# Reshaping a minibinder against a Pedobacter response regulator receiver domain

The surface covered by this binder lies mostly along the last helix of its target, a response regulator receiver domain-containing protein from Pedobacter. That helix mixes hydrophobic and polar side chains, and a glycine-rich loop leads into it. The starting design, an 87-residue minibinder, lay against this surface with its third and fourth helices.

Target sequence: MEKVEILVVGCNPEILAVILRLINANEQWNATGAASYAETIDFLQSGTYSLLLLGAGLAEDEETGLRDFASANFPDLKIVDHFGGGSGLLFAEIYQALT

Starting binder: SKAKKIYDKYEKKIKKEFPEVKSKFKKFEKYKIKIIESMGNLKLFLKVAIEFLKELIKALEKNGIPDEQYGEILNEFFEEMMKARNQ

Predicted structure:
């Protein structure tokens, strides 16, 4: 079964680890974590993703630059701006983005 | 219904784990009805489930309960509802 590839951006390593664990518990999903703007660009250029989850911690100009880069180079990539009301909405927001 | 059983299971779990929000479930009955009625329509189910979860999270956080304590159980609830939709 082909897994949905999800790139998660988060600058807090403890929160990022929790989010990755939660997503990876779903056998239909595979999560890769990026801890910075530069790391996110590296992953986008070296892998193929269906969904980009933007967590907290990016500067406003970095978040804008990332959206511009992703839109220009990966027009089919779905972007979720942040996790909403914490991890409790994570799965619902992923399903909504992929539907 | 299977959806009702799942909702009732998690309502009981949440009331037991977080008694601070027990009384809020009276106001959540409208969401229970909407969720059960939406099981046949994926986009509608996602909309109403997200509405319910947002209100439940507001209640939990207003009572000092952080995401680390409630996040996993809310995702479990959502996954069981999604499984029930596919069966």
């Amino acid at each position: 079964m082909e897994k949905v590839e999800i790139l998660v951006v988060g600058c807090n390593p403890e929160i990022l680890a929790v989010i990755l664990r939660l997503i990876n518990a779903n056998e239909q999903w595979n999560a890769t974590g990026a801890a910075s703007y530069a790391e996110t660009i590296d992953f986008l250029q070296s892998g193929t993703y269906s969904l980009l989850l933007l967590g907290a911690g990016l500067a406003e100009d970095e978040e804008t630059g990332l959206r511009d880069f992703a839109s220009a180079n990966f027009p089919d990539l779905k972007i979720v701006d942040h996790f909403g009301g914490g991890s409790g909405l994570l799965f619902a927001e992923i399903y909504q983005a992929l539907t | 219904s299977k959806a009702k059983k799942i909702y009732d299971k998690y309502e009981k779990k949440i009331k037991k784990e977080f008694p601070e929000v027990k009384s809020k479930f009276k106001k959540f009955e409208k969401y229970k009805i909407k969720i059960i009625e939406s099981m046949g329509n994926l986009k509608l189910f996602l909309k109403v489930a997200i509405e319910f979860l947002k209100e439940l999270i507001k209640a939990l956080e207003k009572n000092g309960i952080p995401d680390e304590q409630y996040g996993e159980i809310l995702n479990e609830f959502f996954e069981e509802m999604m499984k029930a939709r596919n069966q």

All structures here were computed, and every outcome came from comparing predicted interfaces, with nothing measured. Each round made substitutions in the running best. Substituted residues always belong to the binder, and the residues they contact belong to the target.

## Round 1: Asp67 to Leu, Gly71 to Met, Phe78 to Leu, Glu79 to Asp

Asp67 hydrogen-bonded to the target's loop at Ser87 and Gly88, which Gly71 grazed. Phe78 rested on Phe91, Ala92 and Tyr95, while Glu79 hydrogen-bonded to Asn26 and Tyr95.

These substitutions were expected to weaken the complex greatly, and the starting design stayed. The variant could not be placed reliably on the target. Leucine cannot make aspartate's side-chain hydrogen bonds, which may have contributed.

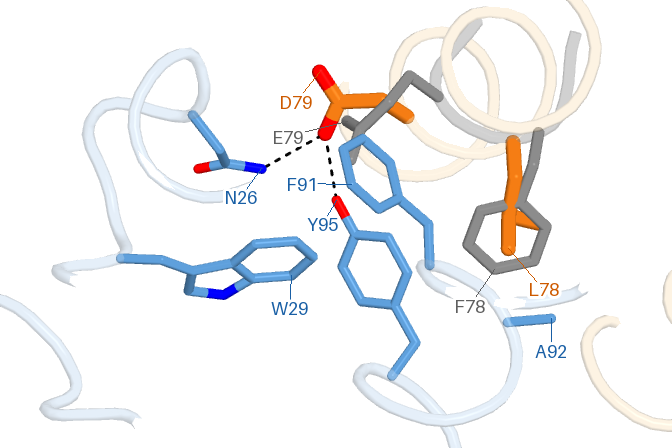
Glu79 to Asp and Phe78 to Leu near the target's Asn26, Phe91 and Tyr95, with old side chains gray, new ones orange and target residues blue. Throughout, dashed lines are the polar contacts of just the one model drawn; the text counts only contacts that most of the models share.

## Round 2: Ile57 to Val, Phe78 to Glu

Ile57 touched Gly88 and Leu89, and Phe78 covered the hydrophobic patch of Phe91, Ala92 and Tyr95.

The variant was predicted to be a worse binder than the running best and was dropped. Val57 no longer reached Gly88. Glu78 hydrogen-bonded to the backbone of Phe91 and Ala92 but lost Tyr95, and burying its charge probably carried a cost.

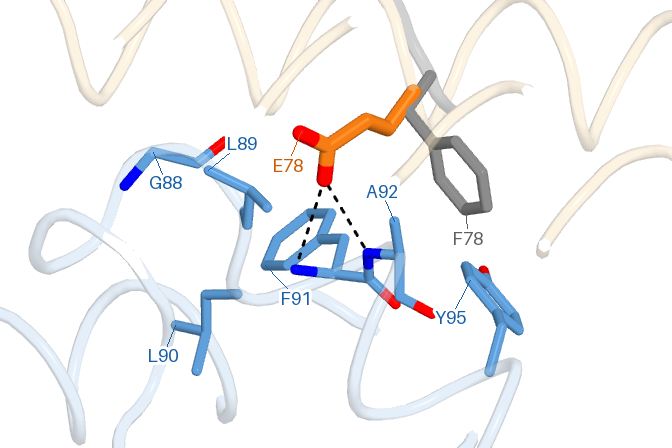
Phe78 to Glu beside the target's Leu89, Phe91, Ala92 and Tyr95.

## Round 3: Asp67 to Phe, Glu79 to Met

Both old residues made hydrogen bonds, Asp67 with Ser87 and Gly88, and Glu79 with Asn26 and Tyr95.

The binder bearing this pair badly underperformed the running best in the prediction and was set aside. No dependable pose emerged. As in round 1, the loop had lost a carboxylate suited to its exposed backbone, although position 79 changed both times too.

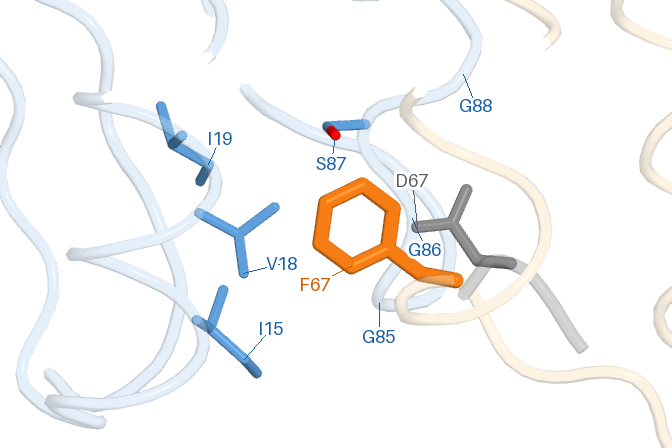
Asp67 to Phe near the target's Val18, Gly86, Ser87 and Gly88.

## Round 4: Ile50 to Lys, Gly71 to Ala

Ile50 lay against Leu89, Ala92 and Gln96. Gly71 only brushed Ser87 and Gly88.

With these substitutions, the binder was predicted to bind better, and it became the running best. Lys50 kept Ala92 and hydrogen-bonded to Gln96, Ala71 settled against Ser87, and the binder's Asn75 gained a hydrogen bond to the Leu90 backbone. Lysine's greasy stem and charged tip may suit this partly polar spot, while alanine generally steadies a helix better than glycine.

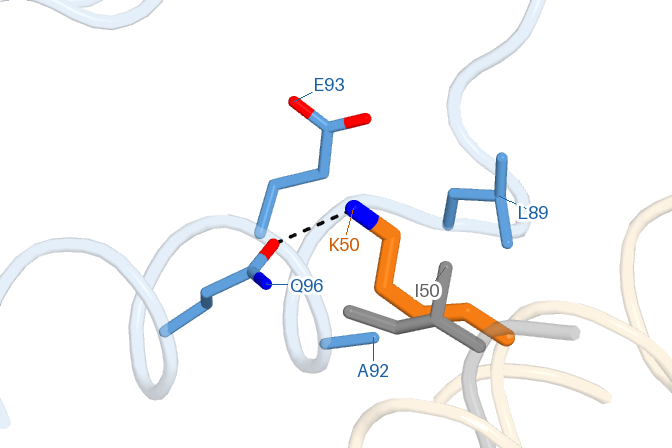
Ile50 to Lys among the target's Leu89, Ala92, Glu93 and Gln96.

## Round 5: Lys50 to Ala, Ala71 to Leu

Lys50 touched Ala92 and bonded to Gln96, and Ala71 sat on Ser87.

The prediction put this variant about level with the running best, which was retained. Ala50 made only faint contact, whereas Leu71 reached Val18 as well as Ser87. A loss at one site may have offset a gain at the other.

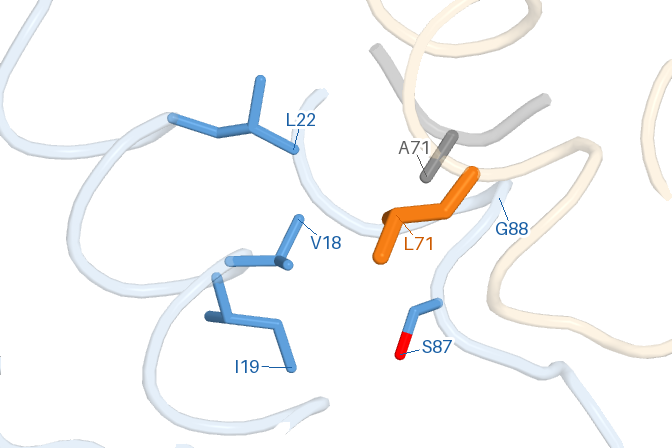
Ala71 to Leu near the target's Val18, Leu22 and Ser87.

## Round 6: Leu46 to His, Asn75 to Ser

Leu46 touched Gln96. Asn75 hydrogen-bonded to the backbone of Ser87, Leu90 and Phe91, and lay against Gly88 and Phe91.

The variant was predicted to lose much of its affinity and was discarded. His46 touched Tyr95 instead, and Ser75 kept only the packing against Phe91. Serine is probably too short to bridge the backbone groups that asparagine's amide reached.

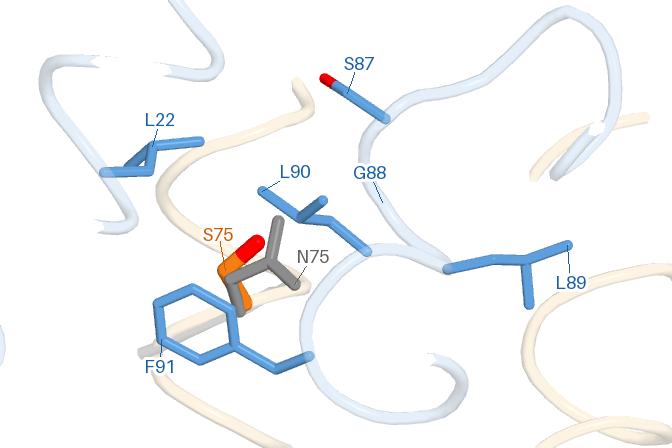
Asn75 to Ser beside the target's Ser87, Gly88, Leu90 and Phe91.

## Round 7: Phe45 to Met, Phe78 to Ile

Phe45 had no persistent contact with the target. Phe78 lay on Phe91, Ala92 and Tyr95.

This pair was expected to strengthen the complex and was carried forward. Ile78 kept the same partners, Met45 stayed off the interface, and the binder's Leu46 regained Tyr95. Isoleucine may fit the patch more comfortably, but the contacts do not show which substitution helped.

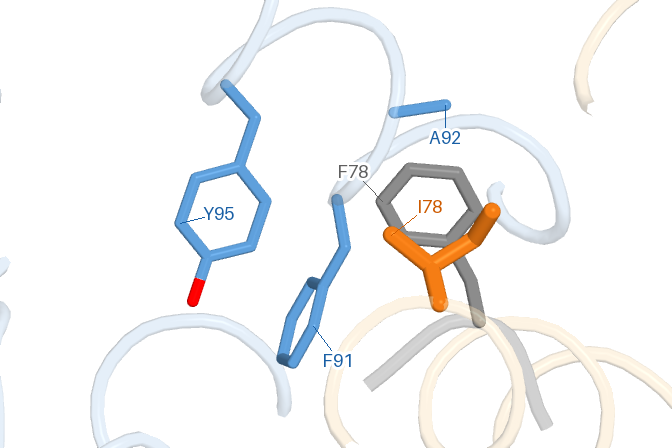
Phe78 to Ile against the target's Phe91, Ala92 and Tyr95.

## Round 8: Leu53 to Val, Asn75 to Val

Leu53 touched Leu89, and Asn75 bonded to the backbone where the loop enters the helix.

The variant was modelled as a far worse binder, so the running best stood. Val53 still touched Leu89, but Val75, having no polar side-chain group, kept only its packing on Phe91. The binder's Asp67 also lost its bond to Gly88. Together with round 6, this suggested that the amide at 75 mattered.

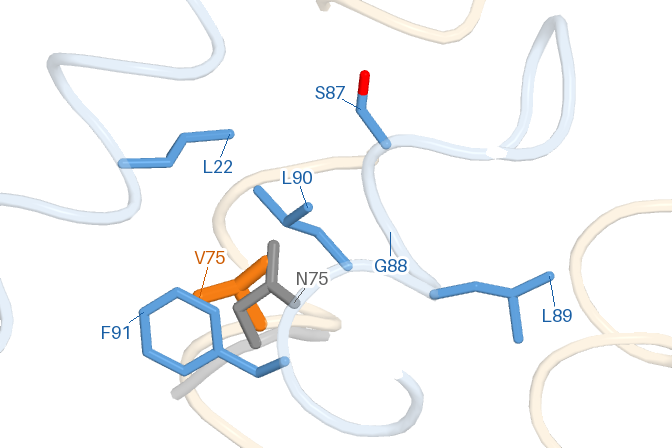
Asn75 to Val beside the target's Ser87, Gly88, Leu90 and Phe91.

## Round 9: Leu46 to Asn, Lys50 to Leu, Glu72 to Gln, Ile78 to Phe

Leu46 touched Tyr95 and Gln96, Lys50 bonded to Gln96, Glu72 skimmed Leu22, and Ile78 covered the patch around Phe91.

This binder fell far short of the running best in the prediction and was not kept. Its position on the target was uncertain. Phenylalanine at 78 and a hydrophobic residue at 50 had both been tolerated earlier, which cast some suspicion on polar Asn46.

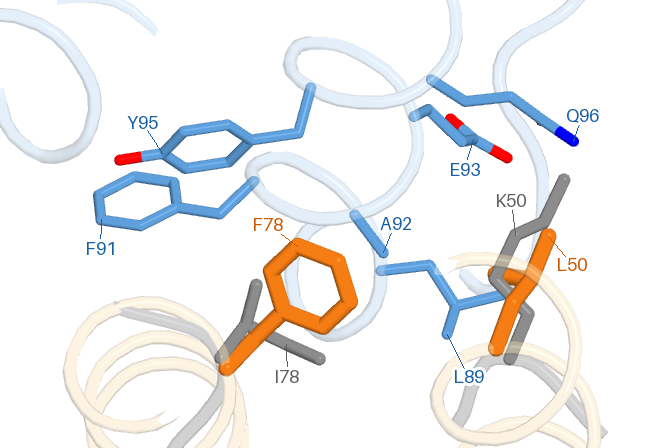
Ile78 to Phe and Lys50 to Leu along the target's Phe91, Ala92, Tyr95 and Gln96.

## Round 10: Leu42 to Val, Lys43 to Glu, Lys50 to His, Leu53 to Met

Leu42 and Lys43 had been seen against Thr99. Lys50 met Ala92 and Gln96, and Leu53 met Leu89.

With all four in place, the binder was predicted to bind much worse, and none was adopted. Val42 and Met53 kept their partners, Glu43 hardly reached Thr99, and His50 traded Ala92 for Leu89 while still bonding to Gln96. The binder's Ile57 lost Gly88 and its Asn75 lost Leu90, hinting at a poorer fit near the loop.

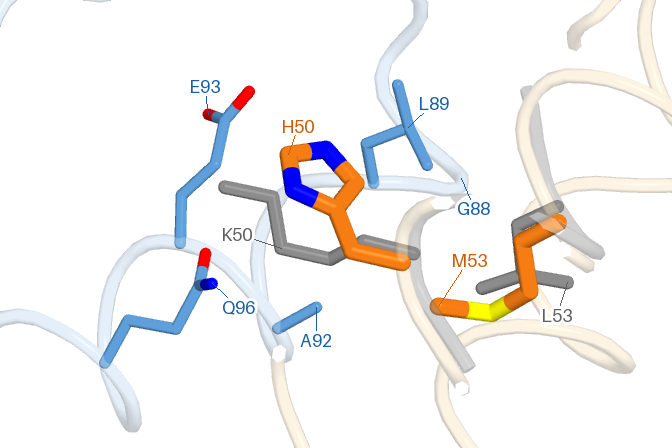
Lys50 to His and Leu53 to Met near the target's Leu89, Ala92 and Gln96.

## Round 11: Leu46 to Ser, Ile57 to Asn

Leu46 rested on Tyr95 and Gln96, and Ile57 on Gly88 and Leu89.

The variant came out far behind the running best in the model and went no further. Ser46 retained only Gln96, and Asn57 merely grazed Gly86. The binder's Leu53 also came away from Leu89. The polar replacements probably removed useful hydrophobic packing at both ends of the target's helix.

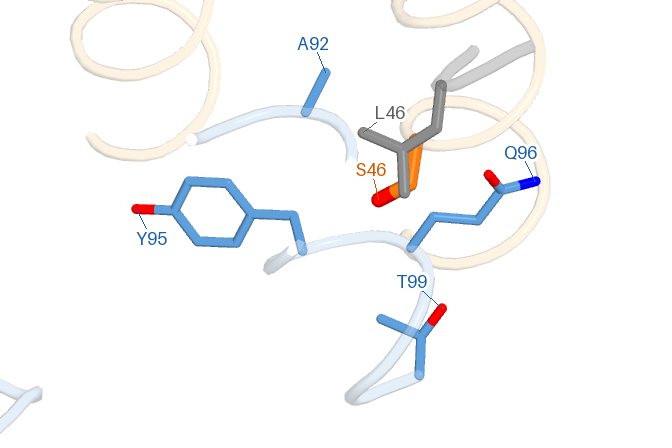
Leu46 to Ser near the target's Tyr95, Gln96 and Thr99.

## Round 12: Ile57 to Phe, Met82 to Asp

Ile57 sat against Gly88 and Leu89, and Met82 against Tyr95.

A large loss of affinity was predicted, leaving the running best in place. Phe57 shifted to Gly85 and Gly86, and the binder's Asp67 lost its bond to Gly88. Asp82 still touched Tyr95. The phenyl ring may have been too bulky for its site, and a carboxylate is a poor substitute for methionine against an aromatic ring.

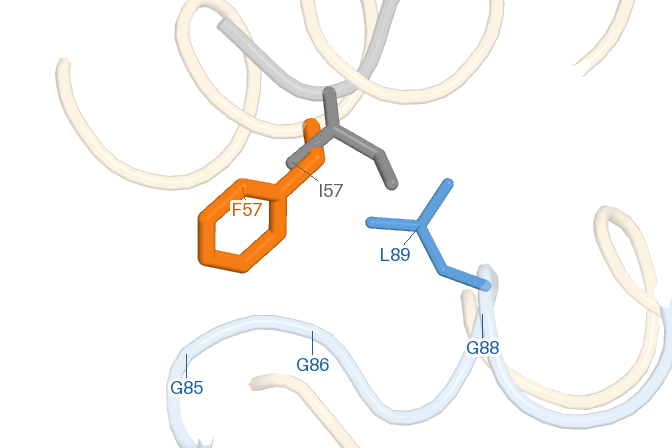
Ile57 to Phe beside the target's Gly85, Gly86, Gly88 and Leu89.

## Round 13: Leu46 to Glu, Ile78 to Lys

Both old residues touched Tyr95, with Leu46 also on Gln96 and Ile78 on Phe91 and Ala92.

These substitutions were expected to weaken the complex severely and were rejected. No convincing bound arrangement was found. As with glutamate in round 2, a charge at 78 probably suited the hydrophobic patch poorly, and Glu46 added another nearby.

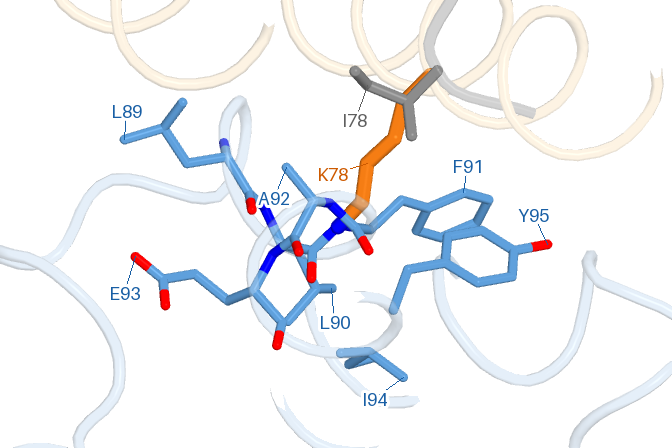
Ile78 to Lys, with the variant superimposed on the earlier design's pose, near the target's Phe91, Ala92 and Tyr95.

## Round 14: Lys4 to Glu, Ile6 to Val, Leu53 to Asn, Glu79 to Ala

Lys4 and Ile6, in the first helix, made no lasting target contact. Leu53 touched Leu89, while Glu79 hydrogen-bonded to Asn26, Gln28 and Tyr95 and lay on Phe91.

The variant was predicted to be a better binder and took over as the running best. Glu4 and Val6 stayed off the interface, Asn53 only brushed Gly88 and Leu89, and Ala79 kept just Phe91. These sparser contacts do not explain the gain, but they suggest that Glu79's hydrogen bonds were dispensable.

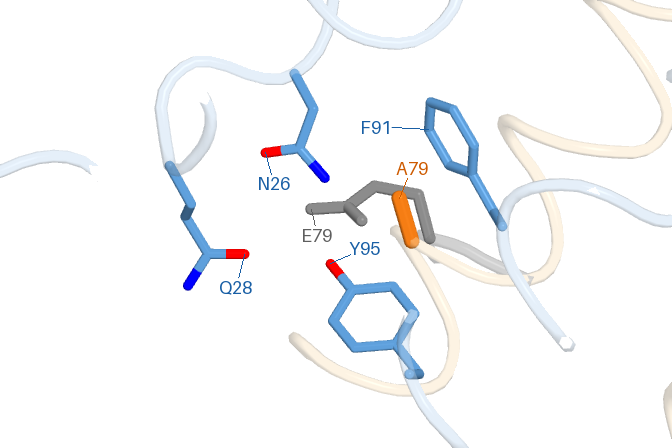
Glu79 to Ala near the target's Asn26, Gln28, Phe91 and Tyr95.

## Round 15: Ala3 to Gly, Tyr7 to Trp

Neither first-helix residue was in regular contact with the target.

The modelled binder performed much like the running best and did not replace it. Both new residues stayed clear of the target. Elsewhere the binder's Asn53 gained a bond to the Gly88 backbone as its Leu74 lost touch with Gly88.

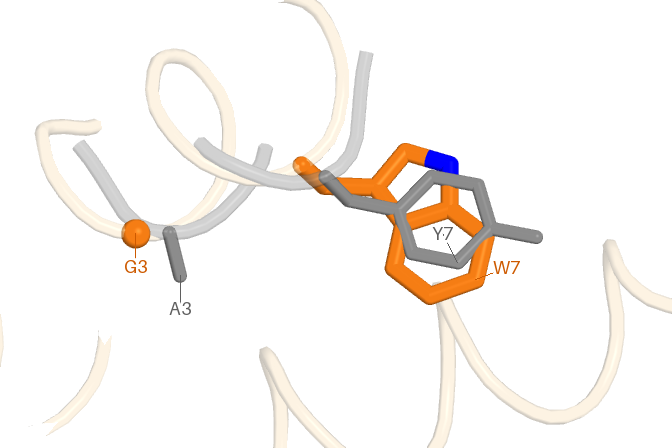
Ala3 to Gly and Tyr7 to Trp, with no target residue close enough to draw.

## Round 16: Tyr7 to Trp, Arg85 to Pro

Tyr7 and Arg85, near opposite ends of the chain, both lay outside the interface.

This variant was predicted to bind about equally well, and the running best remained. Neither new residue engaged the target, and contact gains and losses elsewhere apparently balanced. Proline disrupts helices, but probably had little to disturb so near the chain's end.

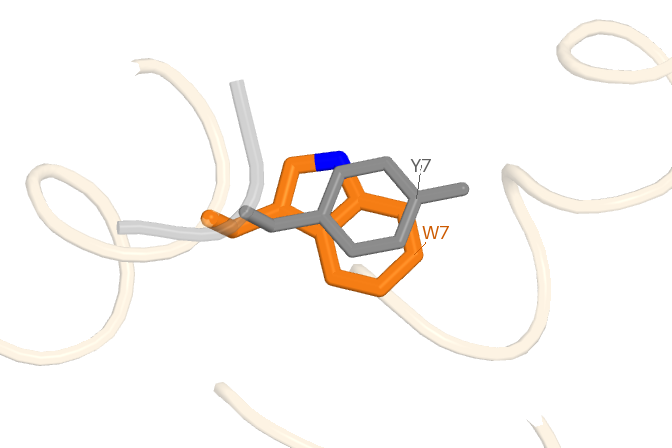
Tyr7 to Trp, with no target residue within drawing range.

## Round 17: Ala3 to Gly, Arg85 to Pro

Ala3 and Arg85 had no stable partners on the target.

The prediction placed the pair roughly level with the running best, and it was not taken up. Gly3 and Pro85 also stayed off the interface, and a contact gained between the binder's Lys43 and Thr99 made no evident difference.

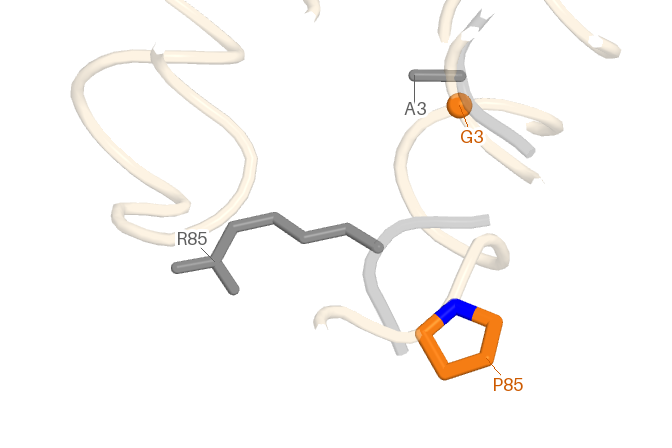
Ala3 to Gly and Arg85 to Pro, with no target residue nearby to show.

## Round 18: Leu46 to His, Lys54 to Trp

Leu46 lay against Tyr95 and Gln96, and Lys54 against Leu89.

The variant was expected to lose considerable affinity and was dropped. His46 kept both partners and added Thr99, and Trp54 still touched Leu89, so the contacts alone do not account for the result. Histidine's polar ring may pack less well here than leucine.

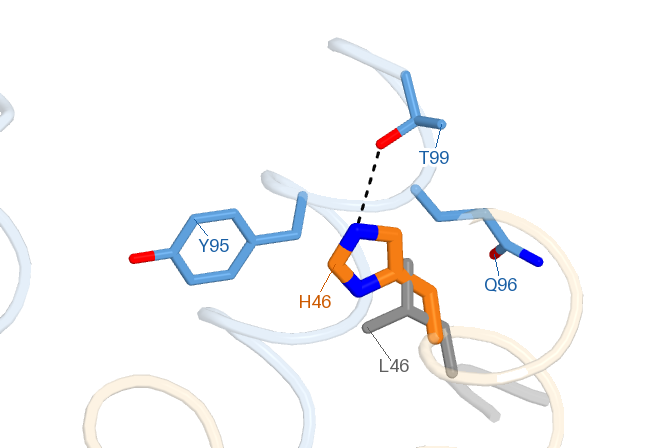
Leu46 to His beside the target's Tyr95, Gln96 and Thr99.

## The resulting design

The overall best was the round 14 design, which also carried the substitutions from rounds 4 and 7. It was predicted to bind far better than the start, with a confidently modelled interface in which Lys50 also formed a salt bridge with the target's Glu93.

Final binder: SKAEKVYDKYEKKIKKEFPEVKSKFKKFEKYKIKIIESMGNLKLMLKVAKEFNKELIKALEKNGIPDEQYAEILNEFIAEMMKARNQ

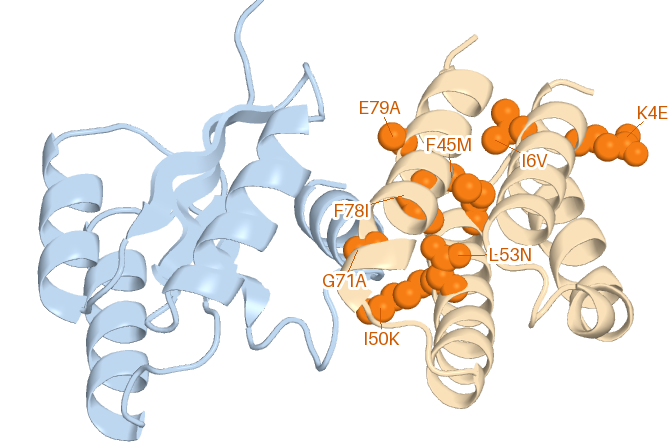
The whole final complex, with the target pale blue, the binder pale orange and side chains that differ from the start as orange spheres.

## What this target wants from a binder

No substitution was tried alone, so these preferences are inferences. At the target's loop and the start of its last helix, the predictions favor short polar side chains that hydrogen-bond to backbone: the binder's Asp67 and Asn75. Every variant that replaced either fared far worse.

Along that helix, they favor medium-sized hydrophobic binder residues: Ile57 against Gly88 and Leu89, Ile78 against Phe91, Ala92 and Tyr95, and Leu46 and probably Met82 against Tyr95. Lysine at 50 suited the target's polar Glu93 and Gln96, though it was not indispensable. Alanine served at 71 and 79, and position 53 did not need to be hydrophobic.

The predictions argue against charges at 78, polar residues at 46, and smaller, bulkier or more polar residues at 57. Above all, they favor keeping the backbone hydrogen bonds at the loop intact beside a well-covered hydrophobic patch.